Student: The target is ADP-ribose pyrophosphatase YjhB, a NUDIX family protein from Fodinibius: MESGSIFSHRLRTRVCGLLVRSQKILLTQIYSPAQNALVWMPPGGALKPGETLREALAREFAEETSLEVTVRDLLHINEFIESPFHAIEFFFEVSDPQGEVALGTDPELDEEDQLLRDIQWFPTGDLPEESFSPRSLLAVIRNWENRQSLPISEHK

The starting antibody Fv, with heavy (HC) and light (LC) chains each numbered sequentially, is: VH: DVQLVESGGGLVQPGGSRKLSCSASGFTFSEFNMHWVRQAPEKGLEWVAYIRRVEGDPYYADTVKGRFTISRDDPKNTLFLQMTSLRSEDTAMYYCVRGRRDGKPGANFFWGQGTTLTVSS VL: DIVMTQATSSVPVTPGESVSISCRSSKSLYAKVNGSKLYWFLQRPGQSPQLLIYRASTRESGVPDRFSGSGSGTAFTLTISRLEAEDVGVYYCMQRFNMMATFGAGTKLELK

Tutor: Every structure and binding outcome here is computed rather than measured.

Student: Would HC p.Asp102Thr + LC p.Asn98Phe be preferred over the starting baseline?

Tutor: No; neither is predicted to bind better, so the baseline stays. CDR-H3 loses an acid and CDR-L3 gains a ring, but neither design settles reliably on the target.

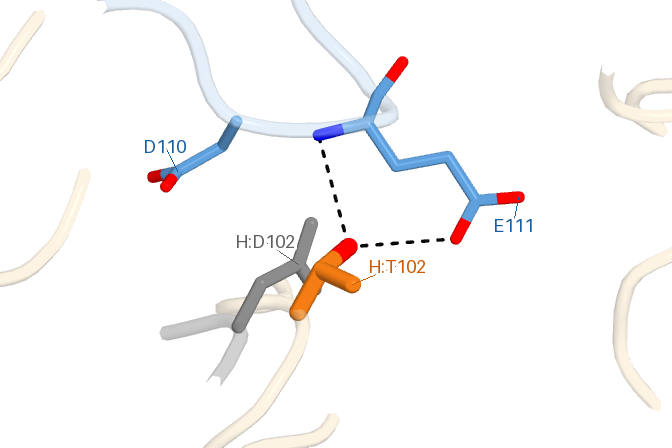
HC p.Asp102Thr with target Asp110 and Glu111; in close-ups, old side chains are gray, new ones orange and target residues blue. Only one of the repeated predictions is pictured each time, with dashes for its possible hydrogen bonds; the text follows the consensus of the predictions, so the two can differ.

Student: Which way does HC p.His35Ser + HC p.Arg100Ala + LC p.Phe97Gly shift affinity?

Tutor: Downward, in the prediction. These substitutions strip bulk from CDR-H1, CDR-H3 and CDR-L3, but without a dependable pose I cannot point to a lost contact.

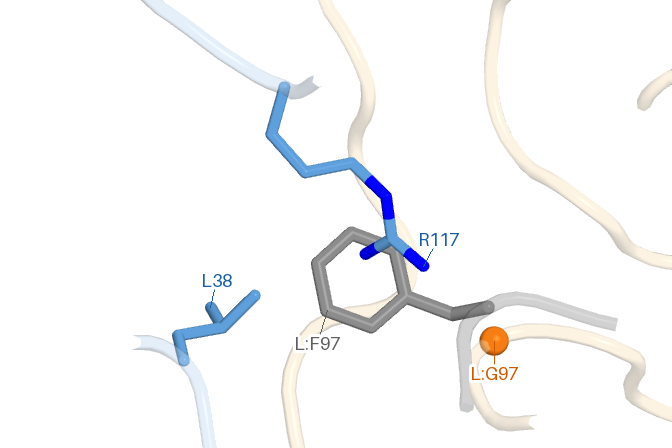
LC p.Phe97Gly with target Leu38 and Arg117.

Student: Does HC p.Tyr59His + LC p.Ala31Glu leave the target bound more firmly?

Tutor: No, less firmly, as modelled. CDR-H2 gets a smaller ring and CDR-L1 an acid, and the placement remains uncertain.

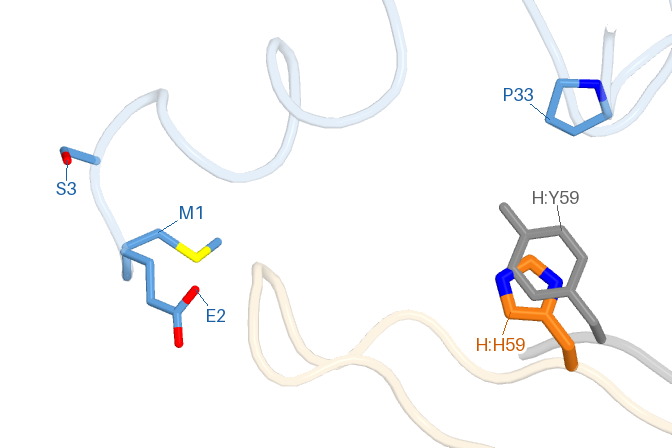
HC p.Tyr59His with target Met1, Glu2, Ser3 and Pro33.

Student: Would HC p.Asn33His + HC p.Arg101Lys + LC p.Tyr39Trp be preferred?

Tutor: No, the baseline is predicted to bind better. The mutant keeps a positive charge in CDR-H3 and adds bulk to CDR-H1 and CDR-L1, with no trustworthy contacts to explain the decline.

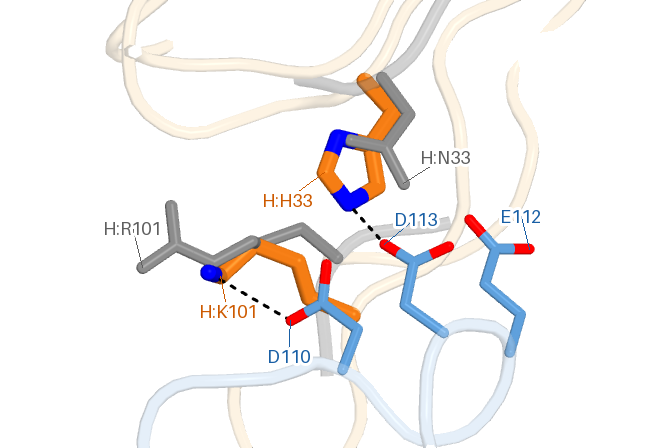
HC p.Asn33His + HC p.Arg101Lys with target Asp110, Glu112 and Asp113.

Student: Predict the direction of affinity for HC p.Tyr59Gln + HC p.Asp102Tyr + LC p.Lys32Gln.

Tutor: Downward; it likely drops. CDR-H2 loses a ring, while CDR-H3 and CDR-L1 each lose a charge. The pose is still unresolved.

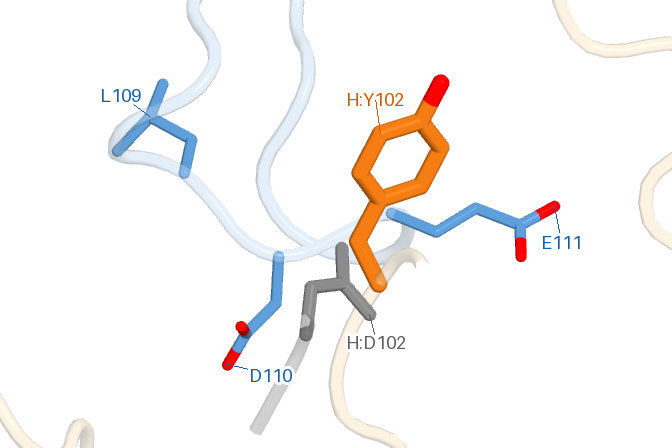
HC p.Asp102Tyr with target Leu109, Asp110 and Glu111.

Student: I'm curious whether HC p.Arg100Asn + HC p.Asp102Lys gives a firmer hold.

Tutor: No, a weaker one is expected. Moving a positive charge along CDR-H3 and removing an acid yields no convincing binding mode.

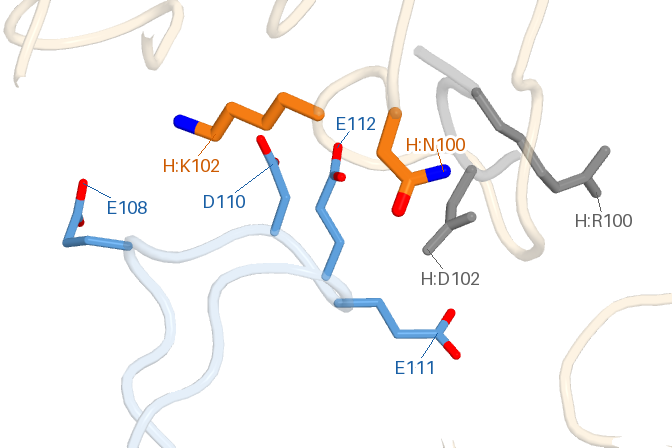
HC p.Arg100Asn + HC p.Asp102Lys with target Glu108, Asp110, Glu111 and Glu112, the old binder laid onto the new pose.

Student: Would LC p.Lys32Val + LC p.Lys37Glu engage the target better?

Tutor: No, the prediction favors the baseline, which is still the starting design. CDR-L1 becomes more negative, which might disagree with an acidic target, but no reliable pose supports that guess.

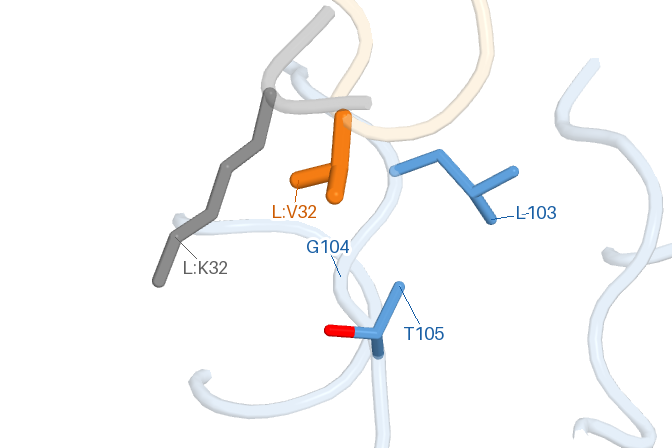
LC p.Lys32Val with target Leu103, Gly104 and Thr105, the old binder laid onto the new pose.

Student: Where does HC p.Pro58Ile + LC p.Asn98Glu move affinity?

Tutor: Upward, by prediction, and this mutant becomes the baseline. A credible pose emerges, with LC Glu98 in CDR-L3 lying against Tyr31 on a target strand. HC Ile58 makes no lasting contact, though replacing proline could relax CDR-H2. Either substitution might be responsible.

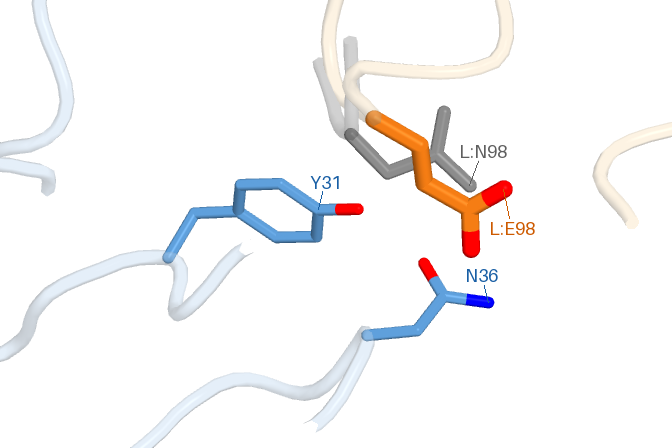
LC p.Asn98Glu with target Tyr31 and Asn36.

Student: Does LC p.Lys37Phe + LC p.Met100Arg bind more firmly than that?

Tutor: Yes, more firmly in the model, so both carry forward. LC Lys37 in CDR-L1 has a salt bridge and a backbone hydrogen bond with target Glu111, but sits near the like charge of target Arg117. Phenylalanine rests against that arginine instead, plausibly replacing repulsion with packing. Target Glu111 gains a salt bridge from LC Arg55, though it loses its hydrogen bond with LC Tyr39. LC Arg100 only grazes target Asn36, where methionine had no stable contact; its share is unknown.

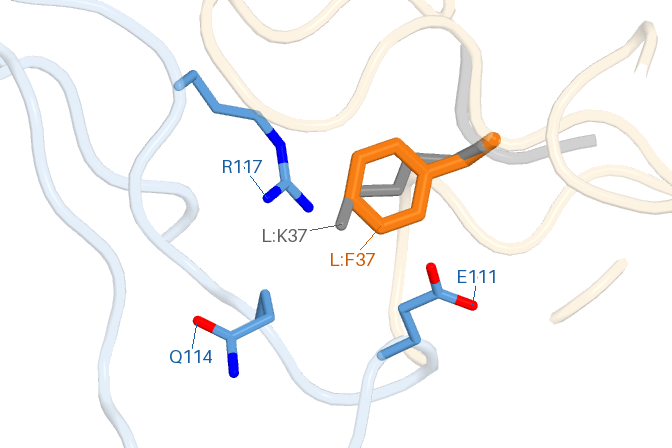
LC p.Lys37Phe with target Glu111, Gln114 and Arg117.

Student: Would HC p.Arg101Thr + LC p.Phe97Gln be preferred?

Tutor: Yes, it is predicted to bind better and becomes the baseline. LC Phe97 lies against target Leu38 and Arg117, hydrogen-bonding to the arginine through its own backbone. Glutamine gives up Leu38 but keeps the Arg117 contacts and adds a side-chain hydrogen bond, for which its amide is well suited. HC position 101 trades a salt bridge with target Asp110 for simple packing, while HC Asn33 switches its hydrogen bond from target Asp113 to Asp110. The gain belongs to the pair.

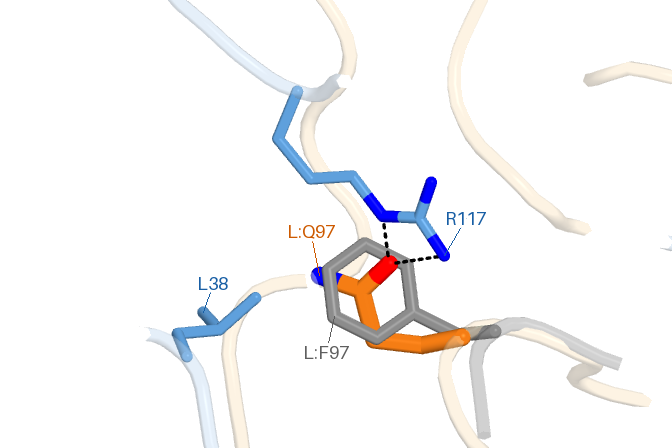
LC p.Phe97Gln with target Leu38 and Arg117.

Student: Which way does HC p.Phe29Ile + HC p.Asp57Asn + HC p.Thr101Arg shift affinity?

Tutor: Upward; it likely rises, and all are kept. Restoring HC Arg101 restores the salt bridge with target Asp110, hinting that threonine was not behind the previous gain. HC Asn33 returns to target Asp113, and HC Arg53 bonds to the backbone of target Glu108. In CDR-H2, Asn57 merely brushes target Arg10, where aspartate formed a salt bridge, so that bridge seems dispensable. HC position 29 has no persistent contact before or after.

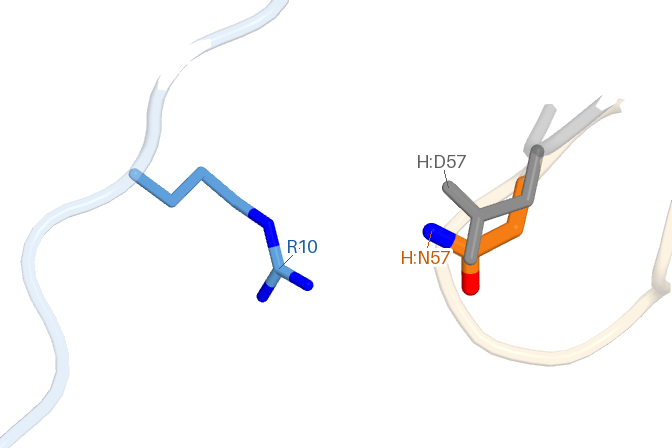
HC p.Asp57Asn with target Arg10.

Student: I'm curious whether LC p.Val33Phe + LC p.Met99Val leaves the target held more firmly.

Tutor: No, far less firmly, as computed, so the baseline stays. In it, LC Val33 meets target Leu103, and LC Met99 lies against target Tyr31 and Pro33. The mutant has no reliable pose at all. Phenylalanine may crowd one hydrophobic patch, or valine may fall short of the other.

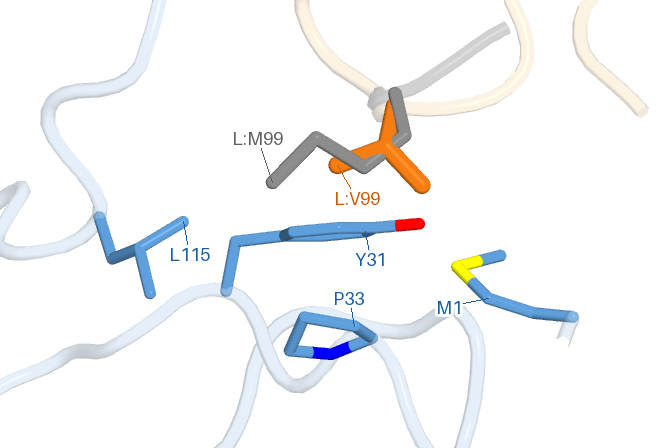
LC p.Met99Val with target Met1, Tyr31, Pro33 and Leu115.

Student: Would HC p.Tyr50Asn + HC p.Arg52His + LC p.Phe37His be preferred?

Tutor: No, the baseline is predicted to bind far better. Shortening HC Tyr50 removes its hydrogen bond to target Asp113, and HC His52 scarcely reaches that residue, which arginine lay against. LC His37 stays on target Arg117 but exchanges Gln114 for Glu112. HC His35 also loses its hydrogen bond to target Glu112, and HC Arg100 its salt bridge with Glu111. Together, the substitutions seem to loosen the grip on this acidic helix.

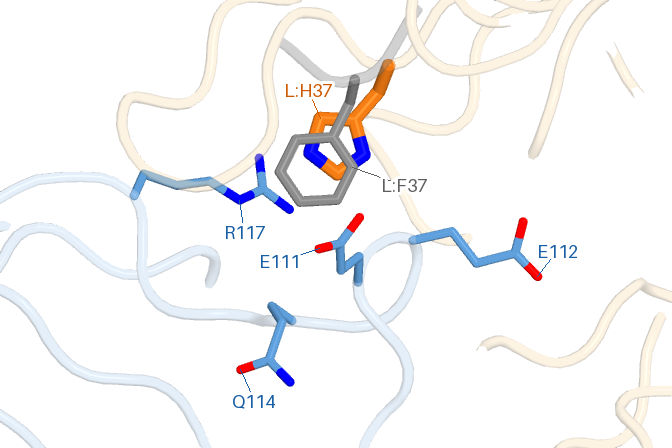
LC p.Phe37His with target Glu111, Glu112, Gln114 and Arg117.

Student: Predict the direction for HC p.Arg52Gln + LC p.Gln97Glu + LC p.Glu98Tyr.

Tutor: Sharply downward; affinity likely drops. The local contacts don't explain it: HC Gln52 still meets target Asp113, LC Glu97 forms a salt bridge with target Arg117, and LC Tyr98 adds target Leu38 to Tyr31. Elsewhere, however, target Glu111 loses its salt bridge with HC Arg100 and its backbone bond with LC Arg55, and LC Lys32 leaves target Leu103. Those losses may outweigh the gains.

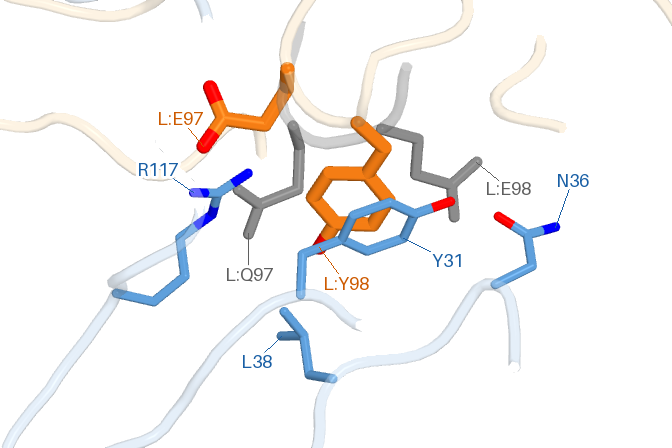
LC p.Gln97Glu + LC p.Glu98Tyr with target Tyr31, Asn36, Leu38 and Arg117.

Student: Which design is best overall?

Tutor: The standing baseline, with a confidently modelled interface and predicted binding far better than the start. It carries HC p.Phe29Ile + HC p.Asp57Asn + HC p.Pro58Ile + LC p.Lys37Phe + LC p.Phe97Gln + LC p.Asn98Glu + LC p.Met100Arg.

Its sequence is: VH: DVQLVESGGGLVQPGGSRKLSCSASGFTISEFNMHWVRQAPEKGLEWVAYIRRVEGNIYYADTVKGRFTISRDDPKNTLFLQMTSLRSEDTAMYYCVRGRRDGKPGANFFWGQGTTLTVSS VL: DIVMTQATSSVPVTPGESVSISCRSSKSLYAKVNGSFLYWFLQRPGQSPQLLIYRASTRESGVPDRFSGSGSGTAFTLTISRLEAEDVGVYYCMQRQEMRATFGAGTKLELK

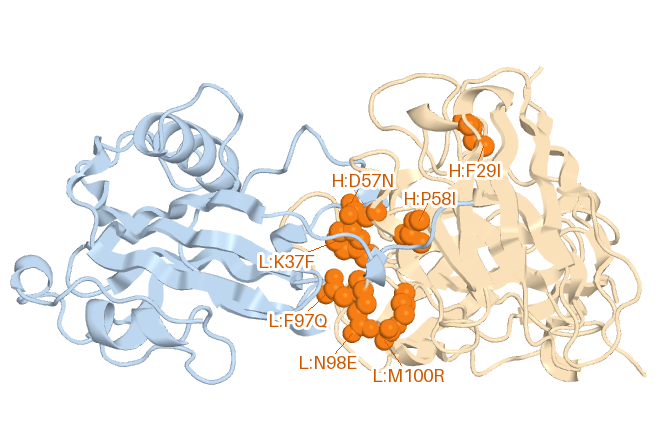
The final complex, with the target pale blue, the binder pale orange and side chains that differ from the start as orange spheres.

Student: What does this target want from a binder?

Tutor: The predictions favor positive charges and hydrogen-bond donors around its acidic stretch. HC Arg53 and Arg101 pair with target Asp110, HC Arg100 and LC Arg55 with Glu111, and LC Arg96 with Glu112 and Asp113. HC Asn33, His35 and Tyr50, and LC Tyr39, add hydrogen bonds.

Target Arg117 appears to suit neutral partners: a ring at LC 37 and an amide at LC 97. Nearby, LC Lys32 pairs with target Asp118. Nonpolar contact comes from LC Val33 on target Leu103, and from LC Met99 on target Tyr31 and Pro33, with LC Glu98 also against Tyr31.

The predictions discourage a positive charge beside target Arg117, shortening HC Tyr50 and Arg52, resizing LC Val33 and Met99, and gaining local contacts at the expense of those to target Glu111. Since every mutant combines substitutions, each single-position preference remains an inference.